The target was a cell wall hydrolase from Burkholderiales.

Target sequence: MVLASALLCLALNVYYESRSEPILGQYAVAAVTMNRADGDRSKVCEVVTKPHQFSWTTRRVRRKGDSYTLVKSAAPKDEEAWELAKKVAWQTLHGHKVDVTHGATFYHANYVRPAWSKEFKRSAVIGKHIFYTQT

Starting minibinder sequence: SVRALKKRLDDLQQQFFDAPYSGDPKKISILIQILQVLDELAAKGAGMPSLKEAFKKLYEQVKQ

Co-folded model of the target and the binder:
């Protein structure tokens, strides 16, 4: 599966990063992704596939020539979660955009303590994720 | 029941994001119902205090 559309890239990121989170938390991950893309849908796939940004991509996304592809075994298998992730992504790209993270560009799960979180400003806590802006 | 309340919470969240964005009284009413469901869950020992705080902030944002 070629990663060529903002909708596909955003939906995959929501799925893998937040499918076990509350629905509000899924919109939060979508918002962070768009904030890193500076609201530019043409940059969404670059943001999602950038090395070391989202750990799910390390084993599931491959460079093939001039493009990135999702490995076949990584196609979303939870149909309900996948349909919700696509809906969240579509609404984020096309509908009204409420940023429930208040401009966050970083987050981590509440059971980890990244070194950078000491220096960034917490802007939201949603489900198991803690969201930050750079100050 | 806790299970029924969690299903209602999910349904209300989807209704909120499906509705047109605005200061629409329907969006405000949905957020009030979400906060009520979260309070009912808390009374049954299934509270989600950080999620409740997030929805309180969203309520203030939408009310503007």
């Amino acid at each position: 599966m070629v990663l060529a559309s903002a909708l596909l890239c955003l939906a995959l990121n929501v799925y893998y990063e937040s499918r076990s989170e509350p629905i509000l938390g899924q919109y939060a991950v979508a918002a962070v992704t768009m904030n890193r893309a500076d609201g530019d849908r043409s940059k969404v796939c670059e943001v999602v596939t950038k090395p070391h940004q989202f750990s799910w991509t390390t084993r599931r996304v491959r460079r093939k020539g001039d493009s990135y592809t999702l490995v076949k075994s990584a196609a979303p298998k939870d149909e309900e979660a996948w349909e919700l992730a696509k809906k969240v992504a579509w609404q984020t790209l096309h509908g009204h955009k409420v940023d429930v993270t208040h401009g966050a560009t970083f987050y981590h799960a509440n059971y980890v303590r990244p070194a950078w979180s000491k220096e960034f400003k917490r802007s939201a806590v949603i489900g198991k994720h803690i969201f930050y802006t750079q100050t | 029941s806790v299970r029924a309340l969690k299903k209602r919470l999910d349904d209300l969240q989807q209704q909120f994001f499906d509705a047109p964005y605005s200061g629409d009284p329907k969006k405000i009413s949905i957020l009030i119902q979400i906060l009520q469901v979260l309070d009912e869950l808390a009374a049954k020992g299934a509270g989600m205090p950080s999620l409740k705080e997030a929805f309180k902030k969203l309520y203030e944002q939408v009310k503007q």

Plausible as they may seem, all the structures and binding effects here were computed, and none was measured.

## Round 1: P20V and S22A

When P20V and S22A were introduced into the starting design, predicted binding improved greatly. Both sat in the binder's first helix. Pro20 had only grazed the target's His96, whereas Val20 settled against its Val98, a natural pairing of nonpolar side chains. Position 22 made no lasting contact as serine or alanine. Meanwhile, the binder's Phe17 reached target Val100, and its Tyr21 reached target Gln91. The contacts pointed toward the valine, but neither substitution was tested alone. We carried both forward as the baseline, our best design so far.

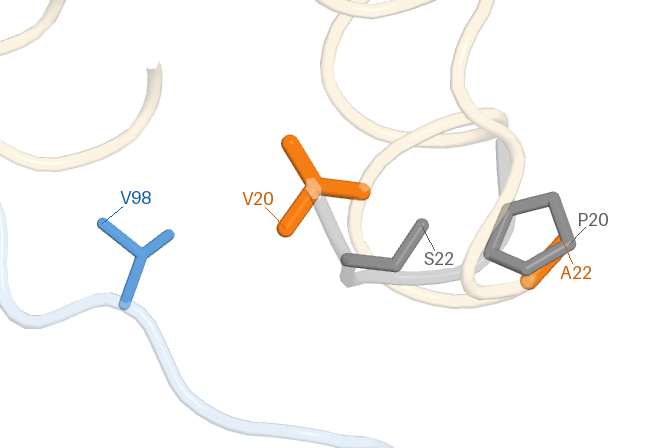
P20V and S22A near target Val98, with the old binder laid onto the new pose, old side chains in gray, new ones in orange and target residues in blue. Only one of the repeated predictions is pictured each time, with dashes for its possible hydrogen bonds; a bond that most other predictions lack is treated as absent in the text.

## Round 2: Q14Y and V20P

With Q14Y and V20P, modelled binding came out far weaker than for the baseline. In the first helix, Tyr14 kept the glutamine's contact with target Ile23 and added Leu84 and Lys87. But the restored proline lost target Val98, the binder's Tyr21 left Gln91, and its Asp18 lost a salt bridge to Lys87. The bulky ring may have disturbed that charge pair, though removing the valine could also explain the loss.

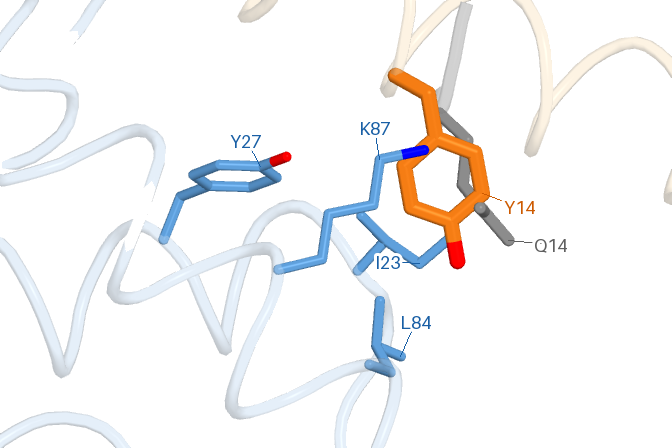
Q14Y beside target Ile23, Tyr27, Leu84 and Lys87.

## Round 3: F17Y and F55M

Once the binder underwent F17Y and F55M, its complex was predicted to form much less readily. Phe17 had rested against the target's Leu24, Tyr27 and Val100. Tyrosine traded Val100 for Ile23, perhaps because its hydroxyl was poorly suited to that greasy patch. In the third helix, Met55 still met target Leu24, but with a flexible chain in place of a rigid ring. Either change could have been costly.

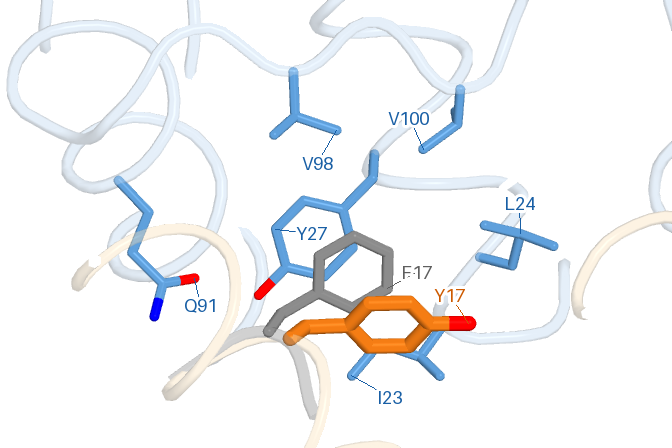
F17Y among target Ile23, Leu24, Tyr27, Gln91, Val98 and Val100.

## Round 4: F17L and Y21M

Computationally, the binder carrying F17L and Y21M bound very unfavorably compared with the baseline. Leu17 held on to target Tyr27 but lost Leu24 and Val100, suggesting that a nonpolar side chain also needed reach here. Met21 kept target Gln91 and Gly95, exchanged Tyr27 for Trp90, and hydrogen-bonded to His96 through its backbone. Those new contacts did not rescue the pair.

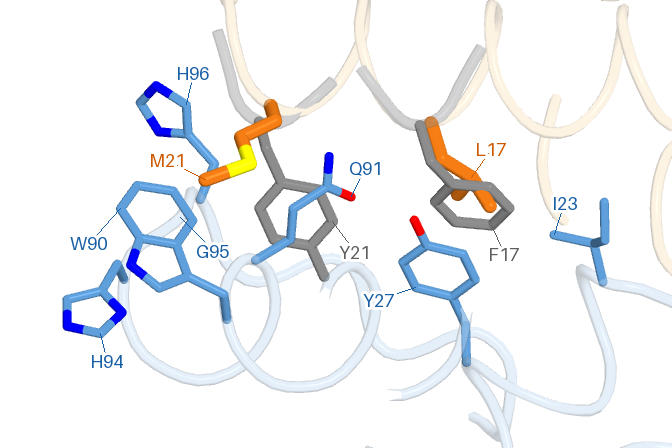
Y21M and F17L with target Ile23, Tyr27, Trp90, Gln91, His94, Gly95 and His96.

## Round 5: F17E and L58P

The prediction for F17E and L58P was a major setback. The variant could not be placed reliably on the target, so we had only the old contacts to reason from. Phe17 and the third helix's Leu58 had both leaned on target Val100. Glutamate would have brought a charge into nonpolar surroundings, and proline, lacking a backbone amide hydrogen, may have disrupted its helix.

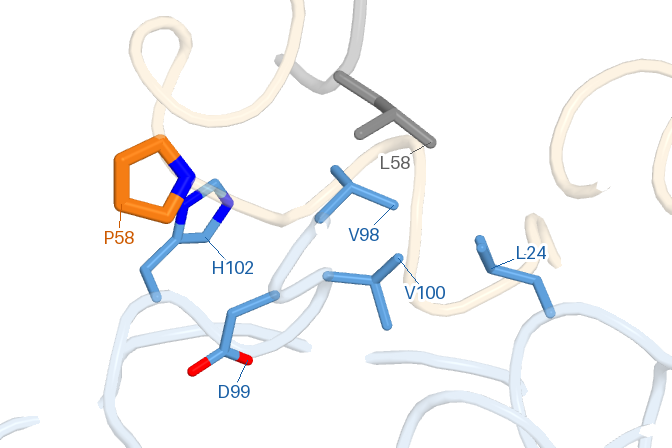
L58P, with the variant laid onto the earlier design's pose, near target Leu24, Val98, Asp99, Val100 and His102.

## Round 6: D10I and S50R

For predicted binding, D10I and S50R together were highly detrimental. Asp10, in the first helix, had lain against target Ile23, and isoleucine hardly reached it despite being more hydrophobic. In the third helix, Arg50 kept the serine's contact with target Val125, though a long, charged side chain may have suited that neighbor poorly. The binder's Phe17 even gained Ile23. These modest shifts did not explain so large a drop.

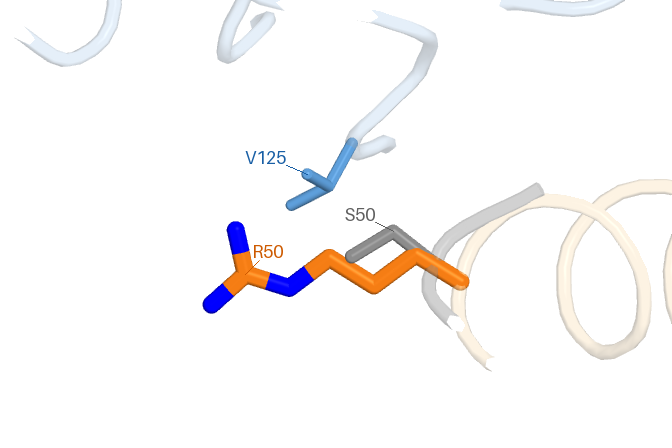
S50R next to target Val125.

## Round 7: Q13L

When Q13L was introduced into the baseline, predicted binding weakened sharply. Gln13, in the first helix, had both nestled against target Ile23 and hydrogen-bonded to the backbone of target Leu24. A leucine side chain cannot make that bond, and no dependable arrangement of the complex emerged. Because this substitution came alone, we could assign the loss to it, and infer that the amide helped to position the binder.

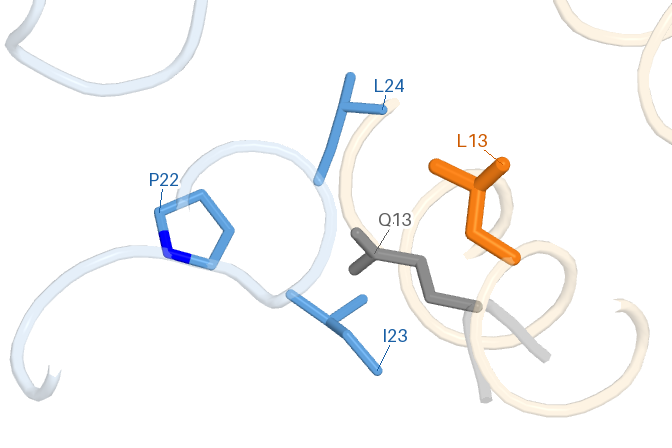
Q13L alongside target Pro22, Ile23 and Leu24.

## Round 8: Q14W

With Q14W, computed binding came out weaker than for the baseline. Where glutamine had met only target Ile23, tryptophan also spread over Tyr27, Leu84, Lys87 and Val88. The binder's Phe17 gained target Ile23, and its Tyr21 gained a hydrogen bond to His96, backbone to backbone. Yet binder Gln13 lost its bond to the Leu24 backbone. The large ring probably bought its extra surface by nudging the helix out of position.

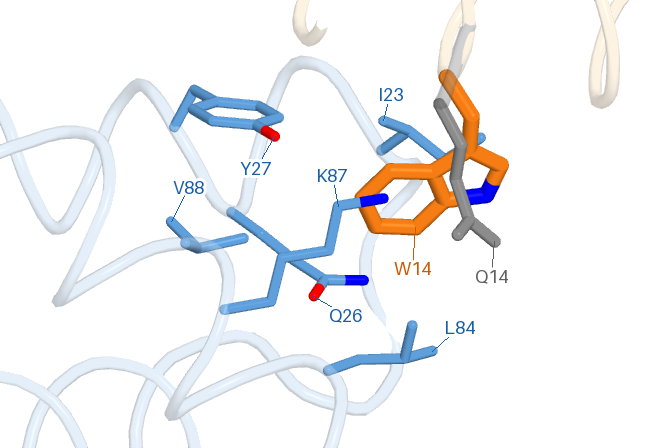
Q14W amid target Ile23, Gln26, Tyr27, Leu84, Lys87 and Val88.

## Round 9: Q14I

After the binder underwent Q14I, its complex was expected to form more readily. Isoleucine touched target Ile23 just as glutamine had, so no new partner accounted for the gain. More likely, a compact nonpolar side chain matched Ile23 better than an amide, without the disturbance seen with the aromatic rings. Ile14 joined the baseline.

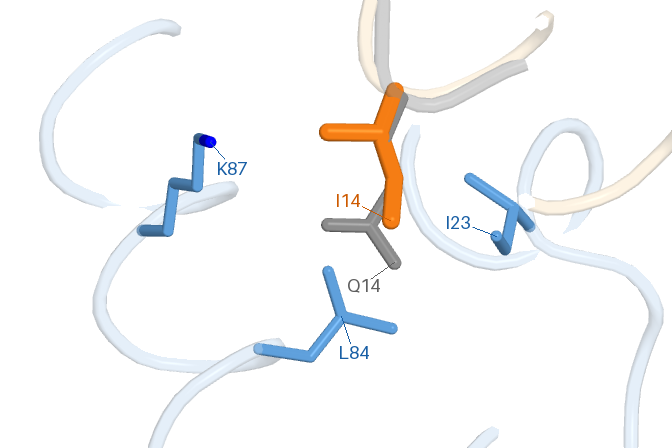
Q14I with target Ile23, Leu84 and Lys87.

## Round 10: Y21F and Q61M

Computationally, the binder carrying Y21F and Q61M bound favorably compared with the new baseline. Without its hydroxyl, the ring at 21 left target Tyr27 for Trp90 and His94, keeping Gln91 and Gly95. Its contact with target His96 now took the form of hydrogen bonds from its backbone, including one to the histidine's backbone.

In the third helix, Gln61 had hydrogen-bonded to target His102. Met61 instead lay against His102 and Val98, and the binder's Leu58 also reached Val98. Better nonpolar packing at either site could have helped, and both substitutions entered the baseline.

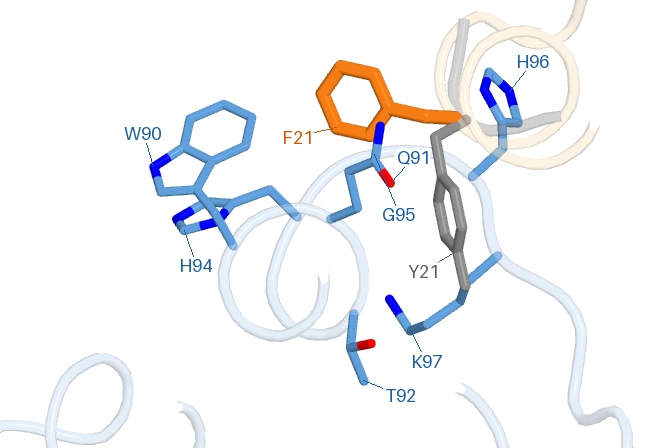
Y21F beside target Trp90, Gln91, Thr92 and His94 through Lys97.

## Round 11: D18Q and K57L

In the predictions, D18Q and K57L amounted to a large setback. Gln18, in the first helix, preserved the aspartate's hydrogen bond to target Gln91 but, being neutral, lost the salt bridge to Lys87. Lys57, in the third, had rested on target His102 and bonded to the backbone of Ser123, while leucine merely brushed His102. The backbone pairing between binder Phe21 and target His96 also went, as did contacts with target Lys97 and Val125. Either charged side chain may have been steadying the wider interface.

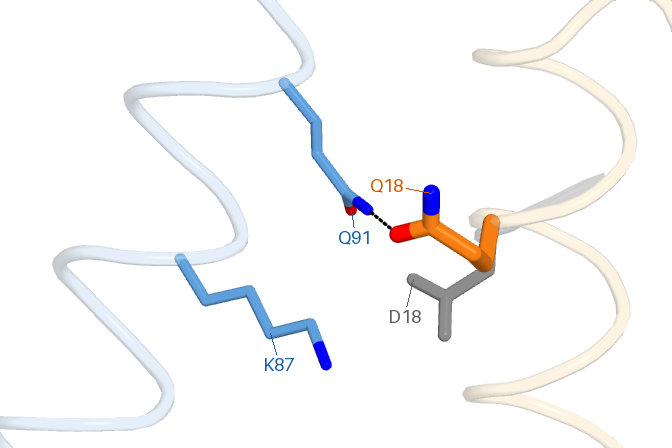
D18Q facing target Lys87 and Gln91.

## Round 12: F17S and F55W

For modelled binding, F17S with F55W was severely detrimental. The small, polar Ser17 gave up target Leu24, Tyr27 and Val100 and met only Ile23. Trp55 stayed on target Leu24, but the binder as a whole sat differently. Removing one ring may have left a hollow, and enlarging the other may have caused crowding.

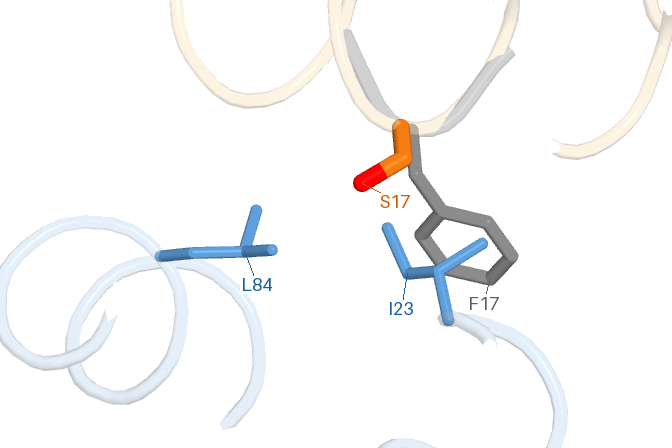
F17S near target Ile23 and Leu84, with the old binder laid onto the new pose.

## Round 13: F17V and G23A

When F17V and G23A went into the baseline, predicted binding was greatly weakened, and no trustworthy placement was found. Valine was probably too short to span target Leu24, Tyr27 and Val100 as Phe17 had. The binder's Gly23, in the loop after the first helix, had made a backbone hydrogen bond to target His96, perhaps using a conformation less accessible to alanine.

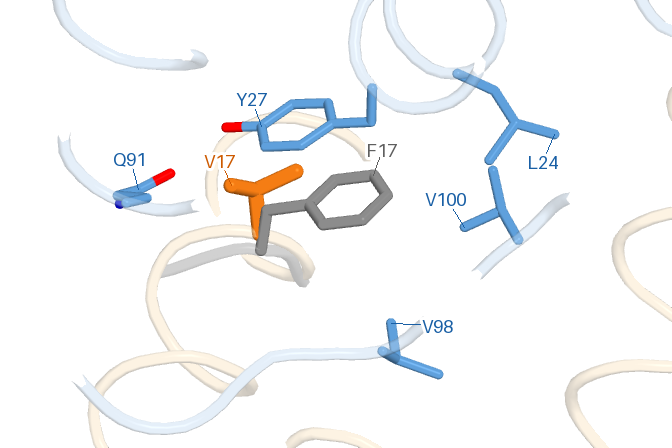
F17V, with the variant laid onto the earlier design's pose, among target Leu24, Tyr27, Gln91, Val98 and Val100.

## Round 14: D10N and M61Q

With D10N and M61Q, predicted binding came out much weaker than for the baseline. Asn10 kept target Ile23, although the negative charge was gone. Gln61 exchanged the methionine's contacts with target Val98 and His102 for a hydrogen bond to the Asp99 backbone. Elsewhere, binder Val20 lost target Lys97, and binder Phe21 shifted from Trp90 and His94 toward Tyr27, Thr92 and His96. This fitted a preference for methionine at 61, without ruling out a cost at position 10.

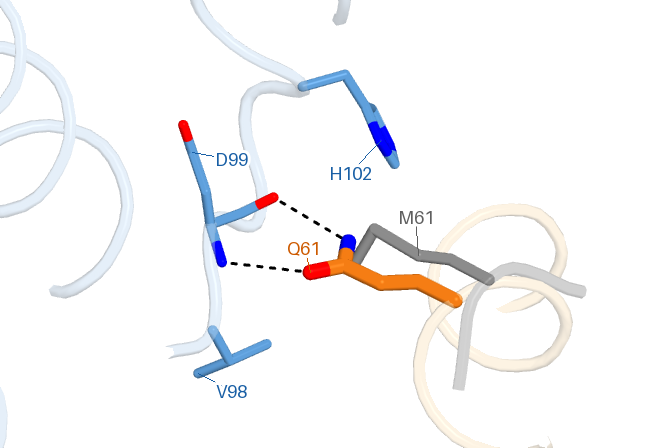
M61Q next to target Val98, Asp99 and His102.

## Round 15: I14Q and D18M

Once the binder took on I14Q and D18M, its complex was predicted to form far less readily. Gln14 still met target Ile23, but it undid a substitution that had helped on its own. Met18 only skimmed target Lys87 and Gln91, losing the aspartate's salt bridge and hydrogen bond, and binder Phe21 again lost its backbone pairing with His96. A nonpolar side chain seemed a poor partner for that lysine and glutamine.

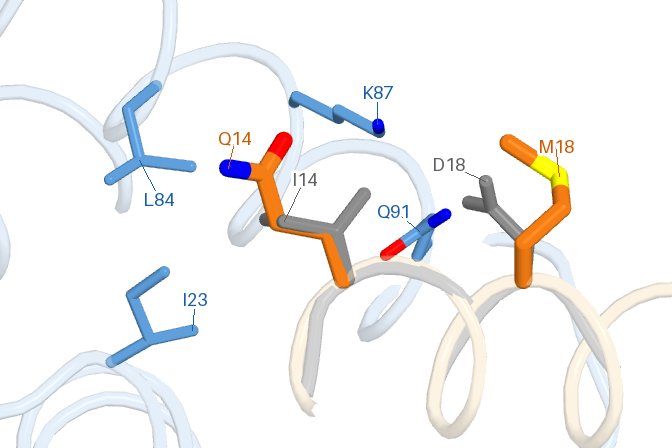
I14Q and D18M with target Ile23, Leu84, Lys87 and Gln91.

## Round 16: G23L and M61W

Computationally, the binder carrying G23L and M61W bound less favorably than the baseline. Leu23 leaned on target His96 in place of the glycine's hydrogen bond, while the backbone of binder Val20 picked up a bond to that histidine. Trp61 lost target Val98 and scarcely met His102, perhaps being too bulky to lie where methionine had. Binder Phe21 also drifted from target Trp90 and His94 toward Tyr27 and Val98.

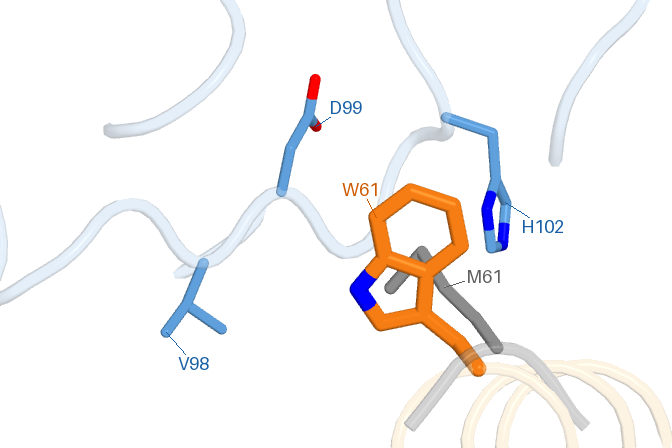
M61W beside target Val98, Asp99 and His102.

## Round 17: V20K and S29E

The predicted result for V20K and S29E was a setback. Lys20 kept target Val98 but lost Lys97, possibly because the like charges repelled. Binder Phe17 also lost Val100, Lys57 lost His102, and Phe21 lost its backbone pairing with His96. Position 29, in the second helix, had no consistent target contact before or after, so any effect there was presumably indirect.

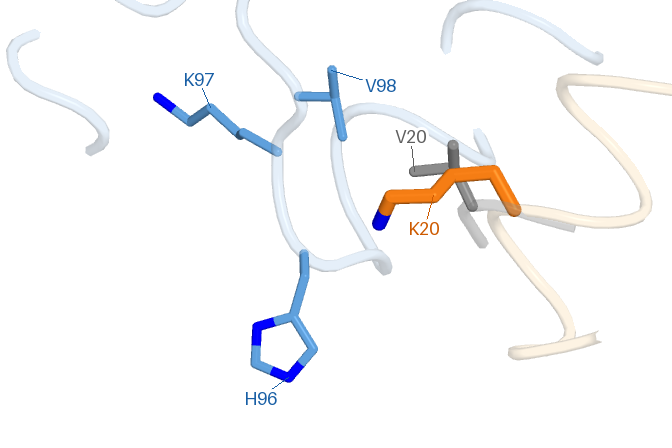
V20K near target His96, Lys97 and Val98.

## What the predictions favored

The best design overall was the baseline from round 10, carrying Q14I, P20V, Y21F, S22A and Q61M. It was predicted to bind far better than the starting design, with a confidently modelled interface.

Final sequence: SVRALKKRLDDLQIQFFDAVFAGDPKKISILIQILQVLDELAAKGAGMPSLKEAFKKLYEMVKQ

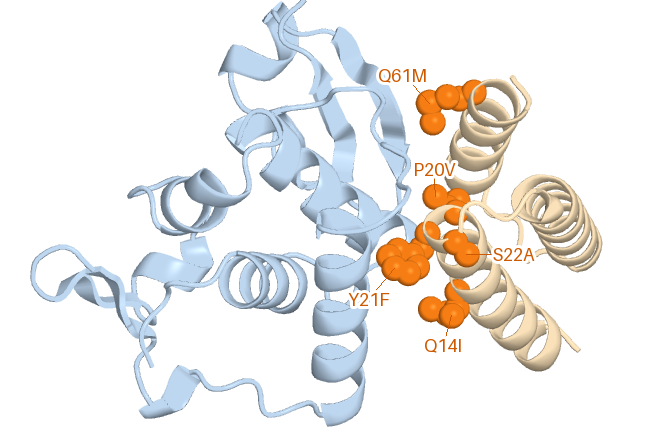
The whole final complex, with the target in pale blue, the binder in pale orange and the side chains that differ from the start as orange spheres.

So what did this target want from a binder? The predictions favored a nonpolar center, with the binder's Phe17 spanning target Leu24, Tyr27 and Val100. Every replacement of that ring fared much worse, though each came with a second substitution. Around it, they favored a compact Ile14 against target Ile23 and, as members of pairs, Val20 on Val98, Phe21 near Trp90 and His94, and a flexible Met61 across Val98 and His102. The binder's Leu51, Phe55 and Leu58 completed this surface.

They also favored keeping particular polar links from binder to target: Gln13 to the Leu24 backbone, Asp18 to Lys87 and Gln91, Lys57 to the Ser123 backbone, and the backbones of Phe21 and Gly23 to His96. Of these positions, only 13 was tested alone.

The clearest things to avoid were leucine at 13 and a large aromatic ring at 14. The paired rounds also cautioned against replacing Phe17, removing the charge at 10, 18 or 57, and placing proline at 20 or 58, lysine at 20 or tryptophan at 61. In these predictions, a close nonpolar fit that preserved the polar links did better than simply touching more of the target.